An arginine near the end of a helix is the landmark of this site on antibiotic biosynthesis monooxygenase from Actinomycetes. Beyond it, the chain turns through a loop into a β-strand. The binder is a nanobody (VHH), and all structures and binding outcomes here are computed rather than measured.

Target sequence: MSAVRLTGRLVCKNEVESRLVAEHLPRHVALTRTEPGCLAFAVTPSSDPLVWDVDEQFADEPAFRMHQERVASSEWGRATAGIERRYSVLGLTDRRTVSRDDA

Starting nanobody: EVQLLESGGGLVQPGGSLRLSCAASGFTFSDTNMYWVRQAPGKGPEWVSTISSDGGRTYYADSVKGRFTISRDNSKNTLYLQMNSLRAEDTAVYYCAKKNYDSPPLFELYRGQGTLVTVSS

This is the structural model for those sequences.
């Protein structure tokens, strides 16, 4: 029962990557908000200008997988593909490595 | 001002039924996905069900699937939850909810005041 919570950080290597996050994030949030199964979403600046804090909640594992699929083909996913993700995901039946498509 | 006003809670025996309603105002209801969440005493919030803005897609937590039915009437700005075959573990405050932005780049559920459902012998 089966809520899925993703927490972690986007860790940018330089200011170019951080600007890509800032540039593409508003549309990514707007699109993620339309997903009925994404209950909460936060990607916010941390005290380190190269690090973004991530906290996301999904209704269940299928909702999380639908989000991953949309991100994989999205402008956000393409623009931020090279940015290191340090994520922890709770509530999955499979504890495999979290992919960059999760955010 | 966004308002979500839940009603229909009460005391019911195991196996019984209740229908919850949520009157919505202050936003375009027909453009908005709607949610039921619940919170049992001493526990964190639990997602129960989601319905898309046009009513065409519905989603349920495994714990309620087959027993609860979410619906909406966009002409009346009202969300519903039909709860059948109620069990003691369904005892909770039930909240109608929608997504709000607190500020970009984030969103979370905004919920009403809730209505108490007690399932007890």
């Amino acid at each position: 029962m089966s809520a899925v919570r993703l927490t972690g950080r986007l860790v940018c290597k330089n200011e170019v990557e951080s600007r890509l996050v800032a540039e593409h994030l508003p549309r990514h949030v707007a699109l993620t908000r339309t997903e009925p199964g994404c209950l909460a979403f936060a990607v916010t600046p941390s005290s380190d200008p190269l690090v973004w804090d991530v906290d996301e909640q999904f209704a269940d594992e299928p909702a999380f997988r639908m989000h991953q699929e949309r991100v994989a083909s999205s402008e956000w996913g393409r623009a931020t593909a090279g940015i290191e993700r340090r994520y922890s995901v709770l509530g999955l039946t499979d504890r495999r490595t979290v992919s960059r498509d999760d955010a | 001002e966004v308002q979500l006003l839940e009603s229909g809670g009460g005391l019911v025996q195991p196996g019984g039924s209740l229908r919850l309603s949520c009157a919505a105002s202050g936003f375009t209801f027909s453009d908005t996905n709607m949610y039921w969440v619940r919170q049992a005493p001493g526990k964190g919030p639990e997602w129960v069900s989601t319905i898309s803005s046009d009513g065409g897609r519905t989603y349920y937590a495994d714990s309620v699937k087959g027993r609860f039915t979410i619906s909406r009437d966009n002409s009346k700005n009202t969300l519903y939850l039909q709860m059948n075959s109620l069990r003691a573990e369904d005892t909770a405050v039930y909240y109608c909810a929608k997504k709000n932005y607190d500020s970009p780049p984030l969103f979370e559920l905004y919920r009403g005041q809730g209505t108490l459902v007690t399932v007890s012998s």

Numbering is sequential along each chain and follows no antibody scheme. Residues belong to the binder unless assigned to the target.

The first candidate is K99L+F107M, both in CDR3. The starting design has no reliable pose, so the old residues' contacts are unknown. Predicted binding is weaker, and both swaps are dropped. The variant cannot be placed reliably either, which leaves the loss unexplained.

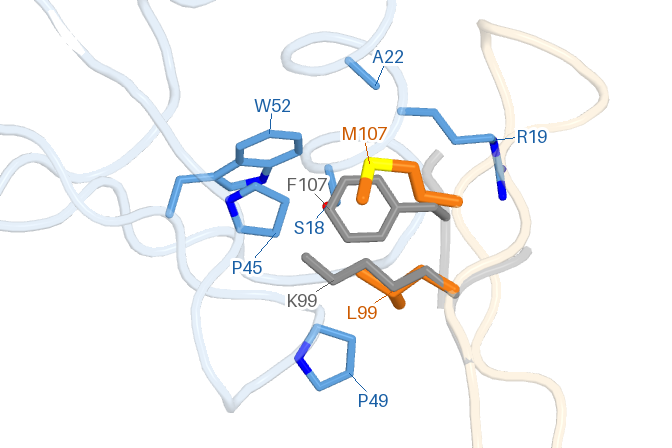
K99L+F107M near target A22, P45 and W52, with the old binder overlaid on the new pose, old side chains gray, new ones orange and target residues blue. In every panel, a dashed line is a polar contact in that particular model; the text goes by what most predictions agree on, which may be fewer bonds.

Y101H+P105Y changes two other CDR3 residues of the start, again with no known partners. The modelled interaction gets stronger, making this the best design so far. The H101 backbone hydrogen-bonds to target R33, and Y105 rests against target A40. Replacing proline frees a backbone NH and adds an aromatic ring, which may help, but the two swaps cannot be separated.

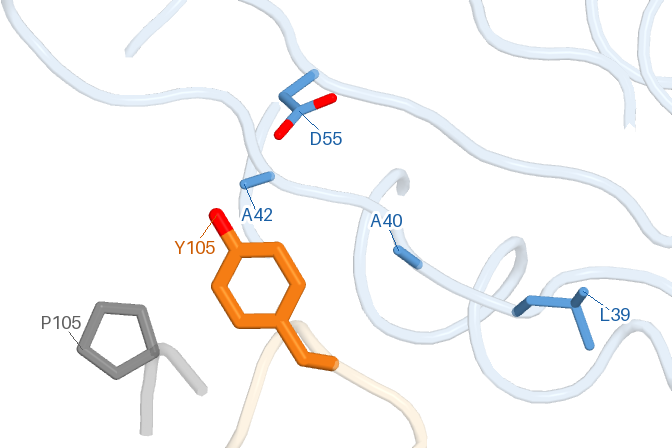
P105Y beside target L39, A40 and A42, with the old binder overlaid on the new pose.

On that background comes Y35V+S103W+L106W. Y35 in CDR1 grazes target E35, P36 and C38. In CDR3, S103 brushes target R33, while L106 contacts target L39 and pairs with its backbone. Predicted binding is much weaker, and the candidate is set aside. No dependable pose remains, perhaps because two tryptophans crowd the interface or because the tyrosine is missed.

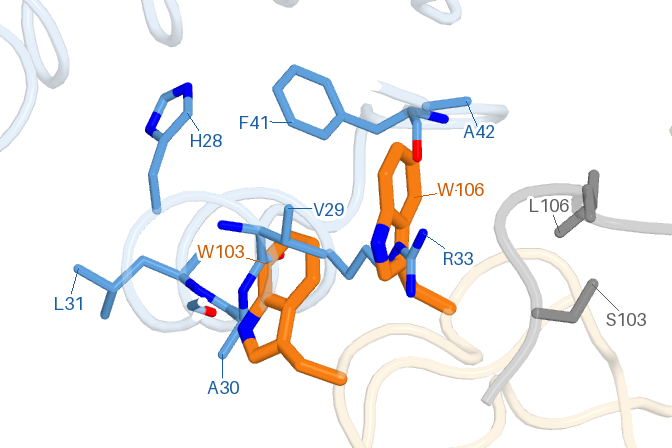
S103W and L106W overlaid on the earlier pose, near target V29, R33 and F41.

K99I+S103A replaces the lysine that hydrogen-bonds to the backbone of target R33, E35 and C38, along with the serine at the edge of target R33. The pair is expected to reduce affinity sharply and is not kept. The binding mode becomes uncertain. Isoleucine's side chain cannot donate hydrogen bonds, which makes K99I the likelier cause, though it is not isolated.

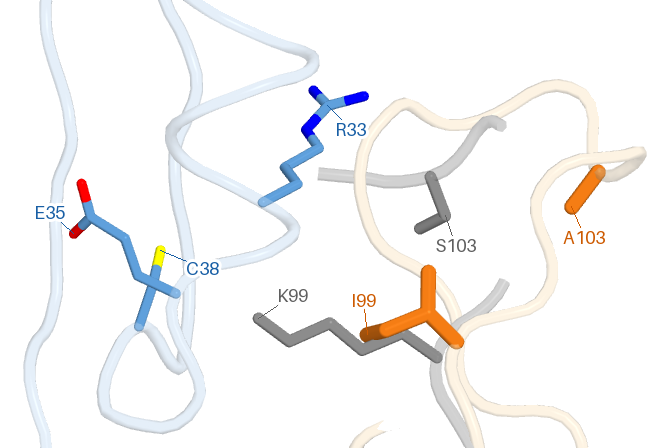
K99I+S103A overlaid on the earlier pose, with target R33, E35 and C38.

R57Y alters a CDR2 arginine that lies against target M66. The modelled interaction gets far weaker, so R57 stays. The variant has no trustworthy placement. A rigid ring may fit poorly where a flexible, charged chain sat, but there are no new contacts to confirm this.

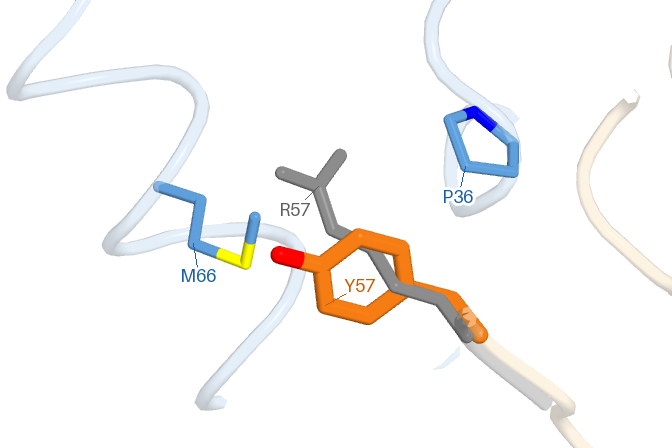
R57Y with target P36 and M66.

H101Y+P104V+L106A reworks the middle of CDR3. Beforehand, the H101 backbone bonds to target R33, P104 pairs with the backbone of target F41 and touches target A42, and L106 holds target L39 through both packing and a backbone bond. Predicted binding is much stronger, and this becomes the best design so far.

Y101 now lies against target R33, V104 against target P26 and A106 against target A42. The N100 backbone gains a bond to target R33, while Y105 reaches target L25 and pairs with the backbone of target V43. In CDR2, R57 leaves target M66, and Y59 leaves target G37 and A59. CDR3 appears to have slid along the target strand into a better-fitting register, an effect that belongs to the three swaps together.

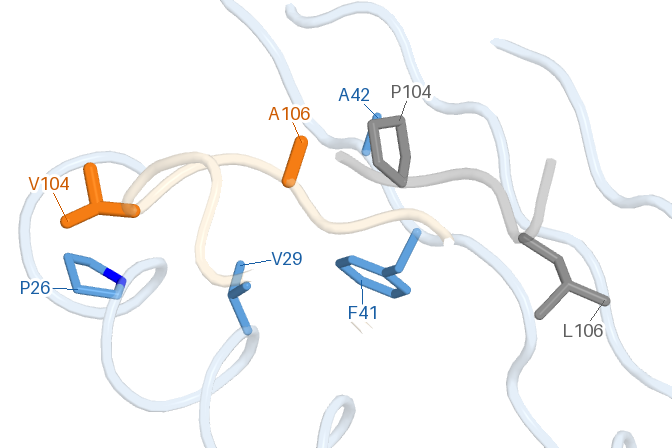
P104V and L106A near target P26, F41 and A42, with the old binder overlaid on the new pose.

K99W+N100W replaces two residues whose backbones bond to target R33. K99 also leans on that arginine and still bonds to the backbone of target R33, E35 and C38. A large drop in affinity is expected, and neither swap is carried forward. The model finds no convincing complex, plausibly because two bulky indoles cannot reproduce this compact polar network.

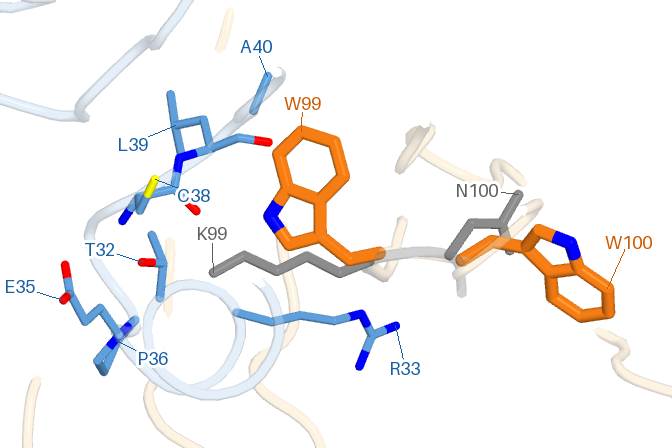
K99W+N100W overlaid on the earlier pose, around target R33, E35, P36 and C38.

N100G removes the side chain from a residue that holds target R33 through its backbone. The swap is expected to enhance affinity and joins the best design so far. G100 keeps the bond, although packing is lost between T50 and target P36, Y101 and target R33, and Y105 and target T44. The contacts do not explain the gain; glycine may let the loop turn with less strain.

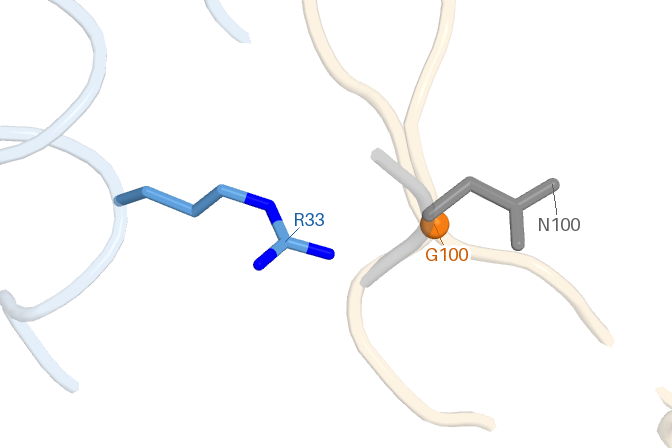
N100G next to target R33.

In F29I+G100N+F107N, the CDR1 residue F29 has no consistent partner, and G100 bonds to target R33. F107 sits among target V29, T32, R33, C38, A40 and F41, pairing with the backbone of the last. Predicted binding is far weaker, and the set is discarded. I29 also lacks a steady contact, N100 only grazes target R33, and K99 loses its bonds to that arginine. N107 keeps the strand pairing and bonds to target R33 and the backbone of target V29, but packs only against the arginine. Those bonds, and added contacts on target P36, probably cannot repay the loss of a buried ring, though the other swaps may contribute.

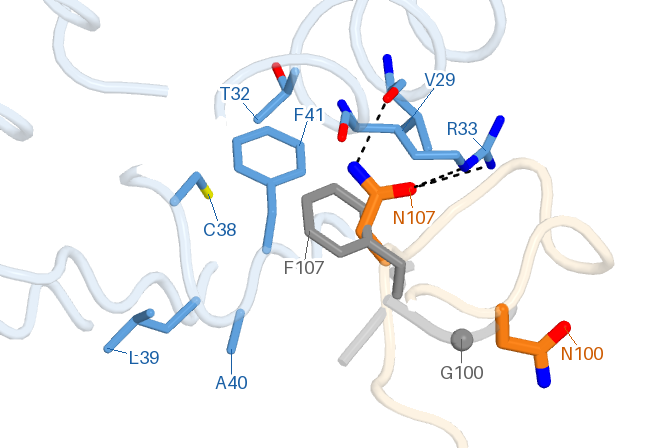
G100N and F107N among target V29, T32, R33, A40 and F41.

Y35W+G100A+A106V enlarges three residues. Y35 now bonds to the backbone of target P36 and rests on target P36 and L39, G100 bonds to target R33, and A106 touches target A42. The modelled interaction weakens greatly, leaving the best design so far unchanged. No reliable pose emerges. Loss of the tyrosine hydroxyl, a stiffer loop and crowding are all possible causes.

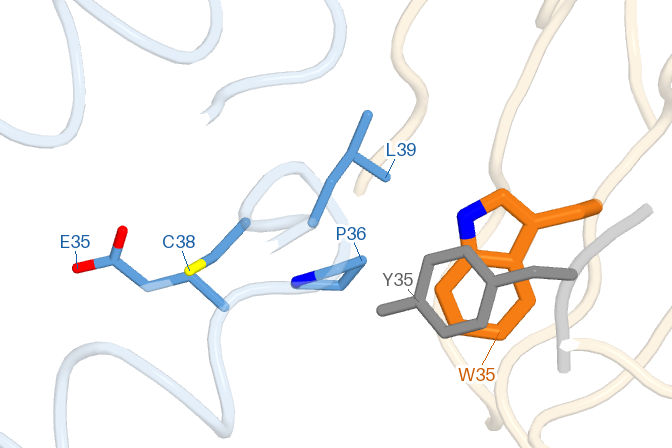
Y35W beside target E35, P36, C38 and L39.

Y101L exchanges a tyrosine that by now only skims target R33. Predicted binding is weaker, so Y101 remains. Leucine skims the same residue, and the contacts offer no explanation.

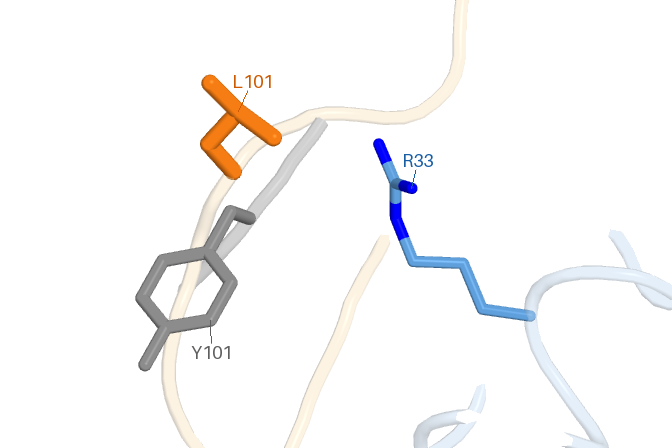
Y101L next to target R33.

F107R puts a charge in place of the ring lodged between the target helix (V29, T32, R33) and strand (A40, F41). It is expected to reduce affinity greatly and is rejected. The binder no longer docks convincingly. Burying a positive group in a largely nonpolar pocket, beside the target's own R33, is probably costly.

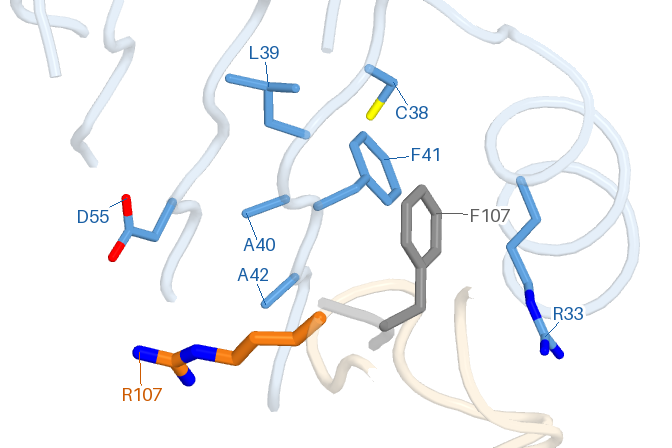
F107R with target R33, C38, A40 and F41.

Y35N+Y105G removes two aromatic rings. Y35 engages target P36 and L39, while Y105 lies against target L25, P45 and W52 and pairs with the backbone of target V43. The modelled interaction gets much weaker, and both tyrosines are retained. The variant's pose is unresolved. Lost packing surface is a likely reason, with each swap's share unknown.

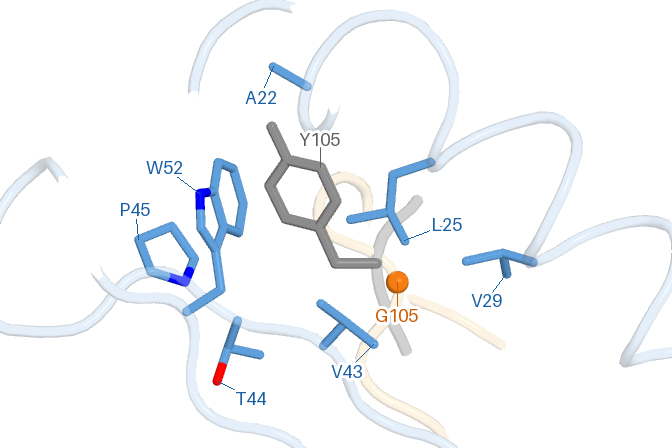
Y105G among target L25, V43, P45 and W52.

N33F+F107M combines a swap in CDR1, where N33 lightly touches target T34 and P36, with another at the phenylalanine between target helix and strand. Predicted binding is much weaker, and the pair is dropped. F33 settles on target P36, and Y105 picks up target T44. M107 keeps the backbone pairing and contacts target R33, C38 and L39, but no longer packs against target V29, T32, A40 or F41. Methionine seems to fill the pocket less fully than a flat ring, although N33F may share the blame.

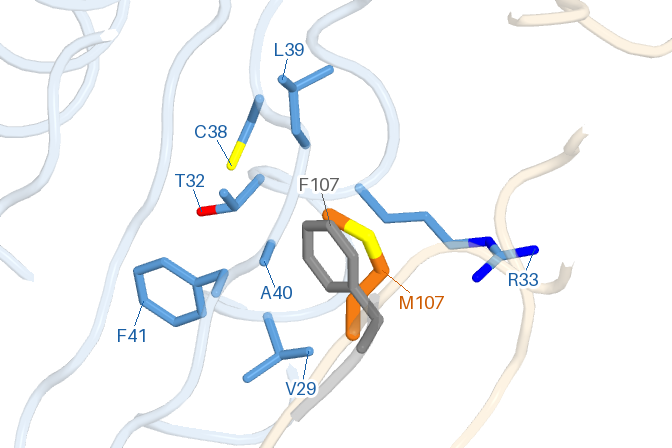
F107M among target V29, T32, R33, C38, L39 and F41.

K99A shortens the lysine that lies along target R33 and bonds to the backbone of target R33, E35 and C38. Affinity is expected to fall steeply, so K99 stays. A99 still touches the arginine, but the hydrogen bonds vanish and F107 loses target V29. New contacts from T50 to target P36 and E108 to target A40 do not compensate, nor does K98 moving away from the like charge of target R33. The lysine's ammonium group probably caps the carbonyls exposed where the target helix ends.

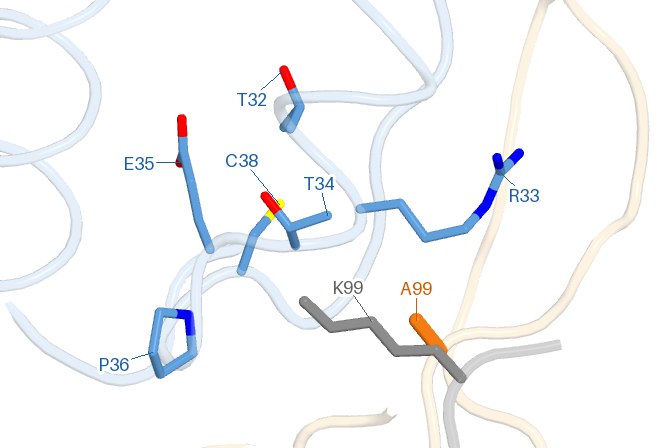
K99A beside target R33, T34, E35 and C38.

A106F enlarges the alanine resting on target A42. The modelled interaction becomes far weaker, and alanine is kept. F106 touches the same residue, D102 gains a salt bridge to target R33, and Y105 adds target T44. These gains do not account for the result; the ring may strain the loop where it runs close to the strand.

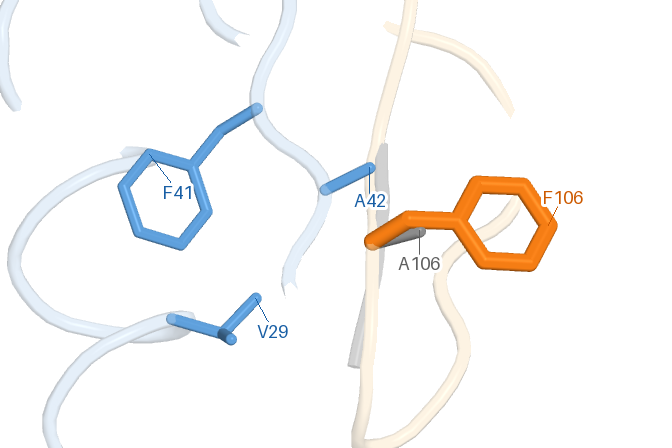
A106F with target V29, F41 and A42.

T50V trades a hydroxyl for a methyl group at a CDR2 position in marginal contact with target P36. Predicted binding is weaker, and T50 is retained. Valine makes the same faint contact, so any cost may lie within the nanobody itself.

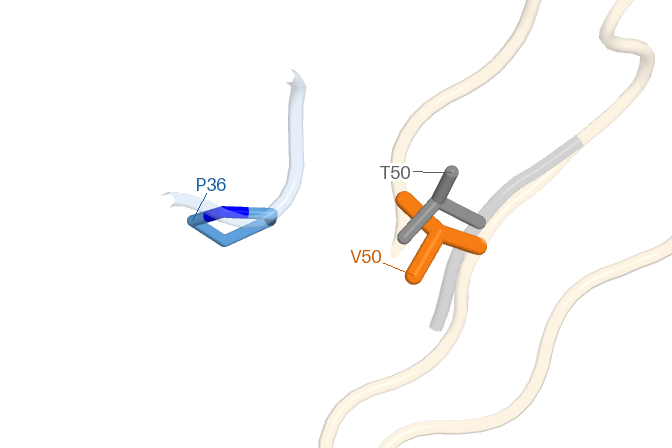
T50V next to target P36.

K99Y+G100S+F107I changes the lysine at the end of the target helix, the glycine bonded to target R33 and the ring in the adjoining pocket. Together they are expected to reduce affinity substantially, and none is adopted. No credible pose is found. Losing both the cap and the aromatic packing would fit the earlier single swaps, while serine's part is unknown.

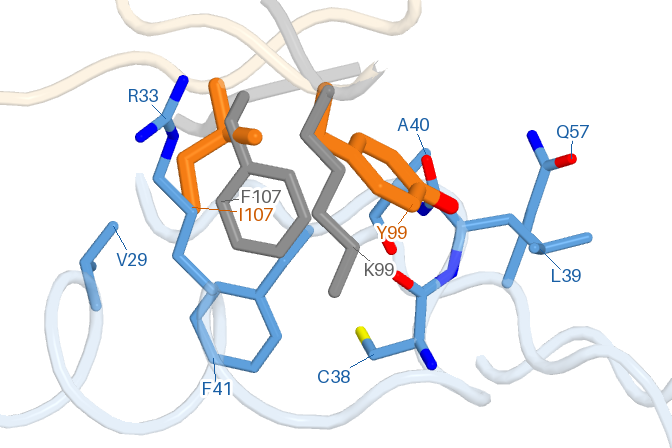
K99Y and F107I overlaid on the earlier pose, near target V29, R33, C38 and F41.

Y105D substitutes an acid for the tyrosine that covers target L25, P45 and W52 and pairs with target V43. The modelled interaction gets far weaker, and the swap is discarded. Of those partners D105 keeps only target L25, and V104 loses target P26, though F107 gains target L39. A short, charged side chain probably suits this nonpolar patch poorly and loosens the strand pairing.

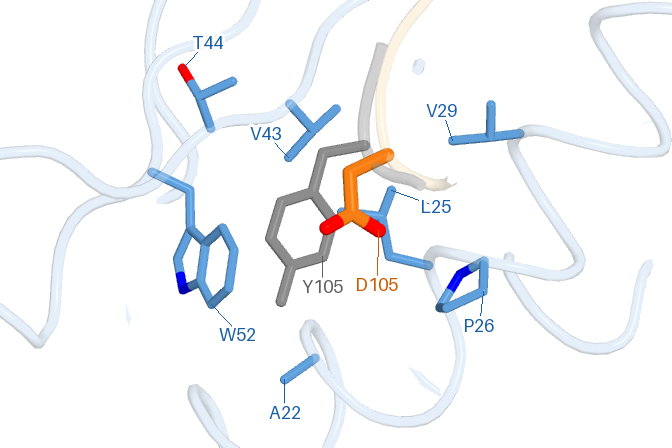
Y105D among target L25, P26, V43 and W52.

The best design overall is the one reached with N100G. It differs from the start by N100G+P104V+P105Y+L106A, with position 101 back at tyrosine. Its predicted binding is much stronger than the start's, and its interface is modelled with confidence.

Final nanobody: EVQLLESGGGLVQPGGSLRLSCAASGFTFSDTNMYWVRQAPGKGPEWVSTISSDGGRTYYADSVKGRFTISRDNSKNTLYLQMNSLRAEDTAVYYCAKKGYDSVYAFELYRGQGTLVTVSS

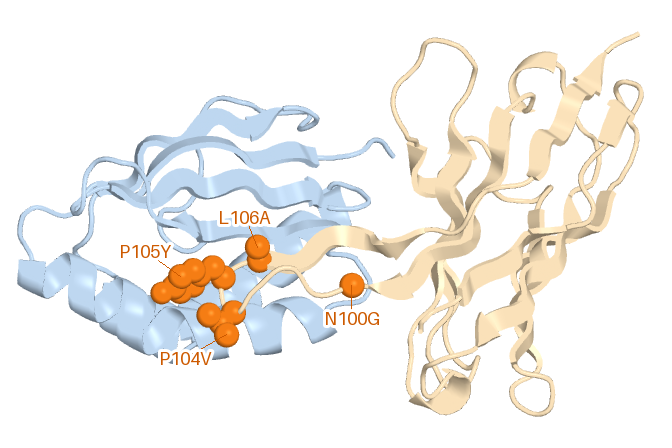
The whole final complex, with the target pale blue, the binder pale orange and side chains that differ from the start as orange spheres.

The predictions favor a CDR3 that runs along the target strand, with the backbones of Y105, F107 and L109 pairing with target V43, F41 and L39 respectively. Three side chains stand out: lysine at 99 for the backbone of target R33, E35 and C38, phenylalanine at 107 for the pocket between helix and strand, and tyrosine at 105 for target L25, P45 and W52. Around them, the preferred design has glycine at 100, a small alanine at 106 over target A42, and valine at 104 against target P26. Y35, Y59 and framework W47 add aromatic support around target P36 and L39.

The predictions disfavor charge at 105 or 107, a large ring at 106, and loss of the lysine's hydrogen bonds at 99. They also prefer Y101 to leucine and T50 to valine despite their faint contacts. Extra contacts elsewhere do not make up for disturbing the helix cap, the aromatic packing or the strand pairing in these models.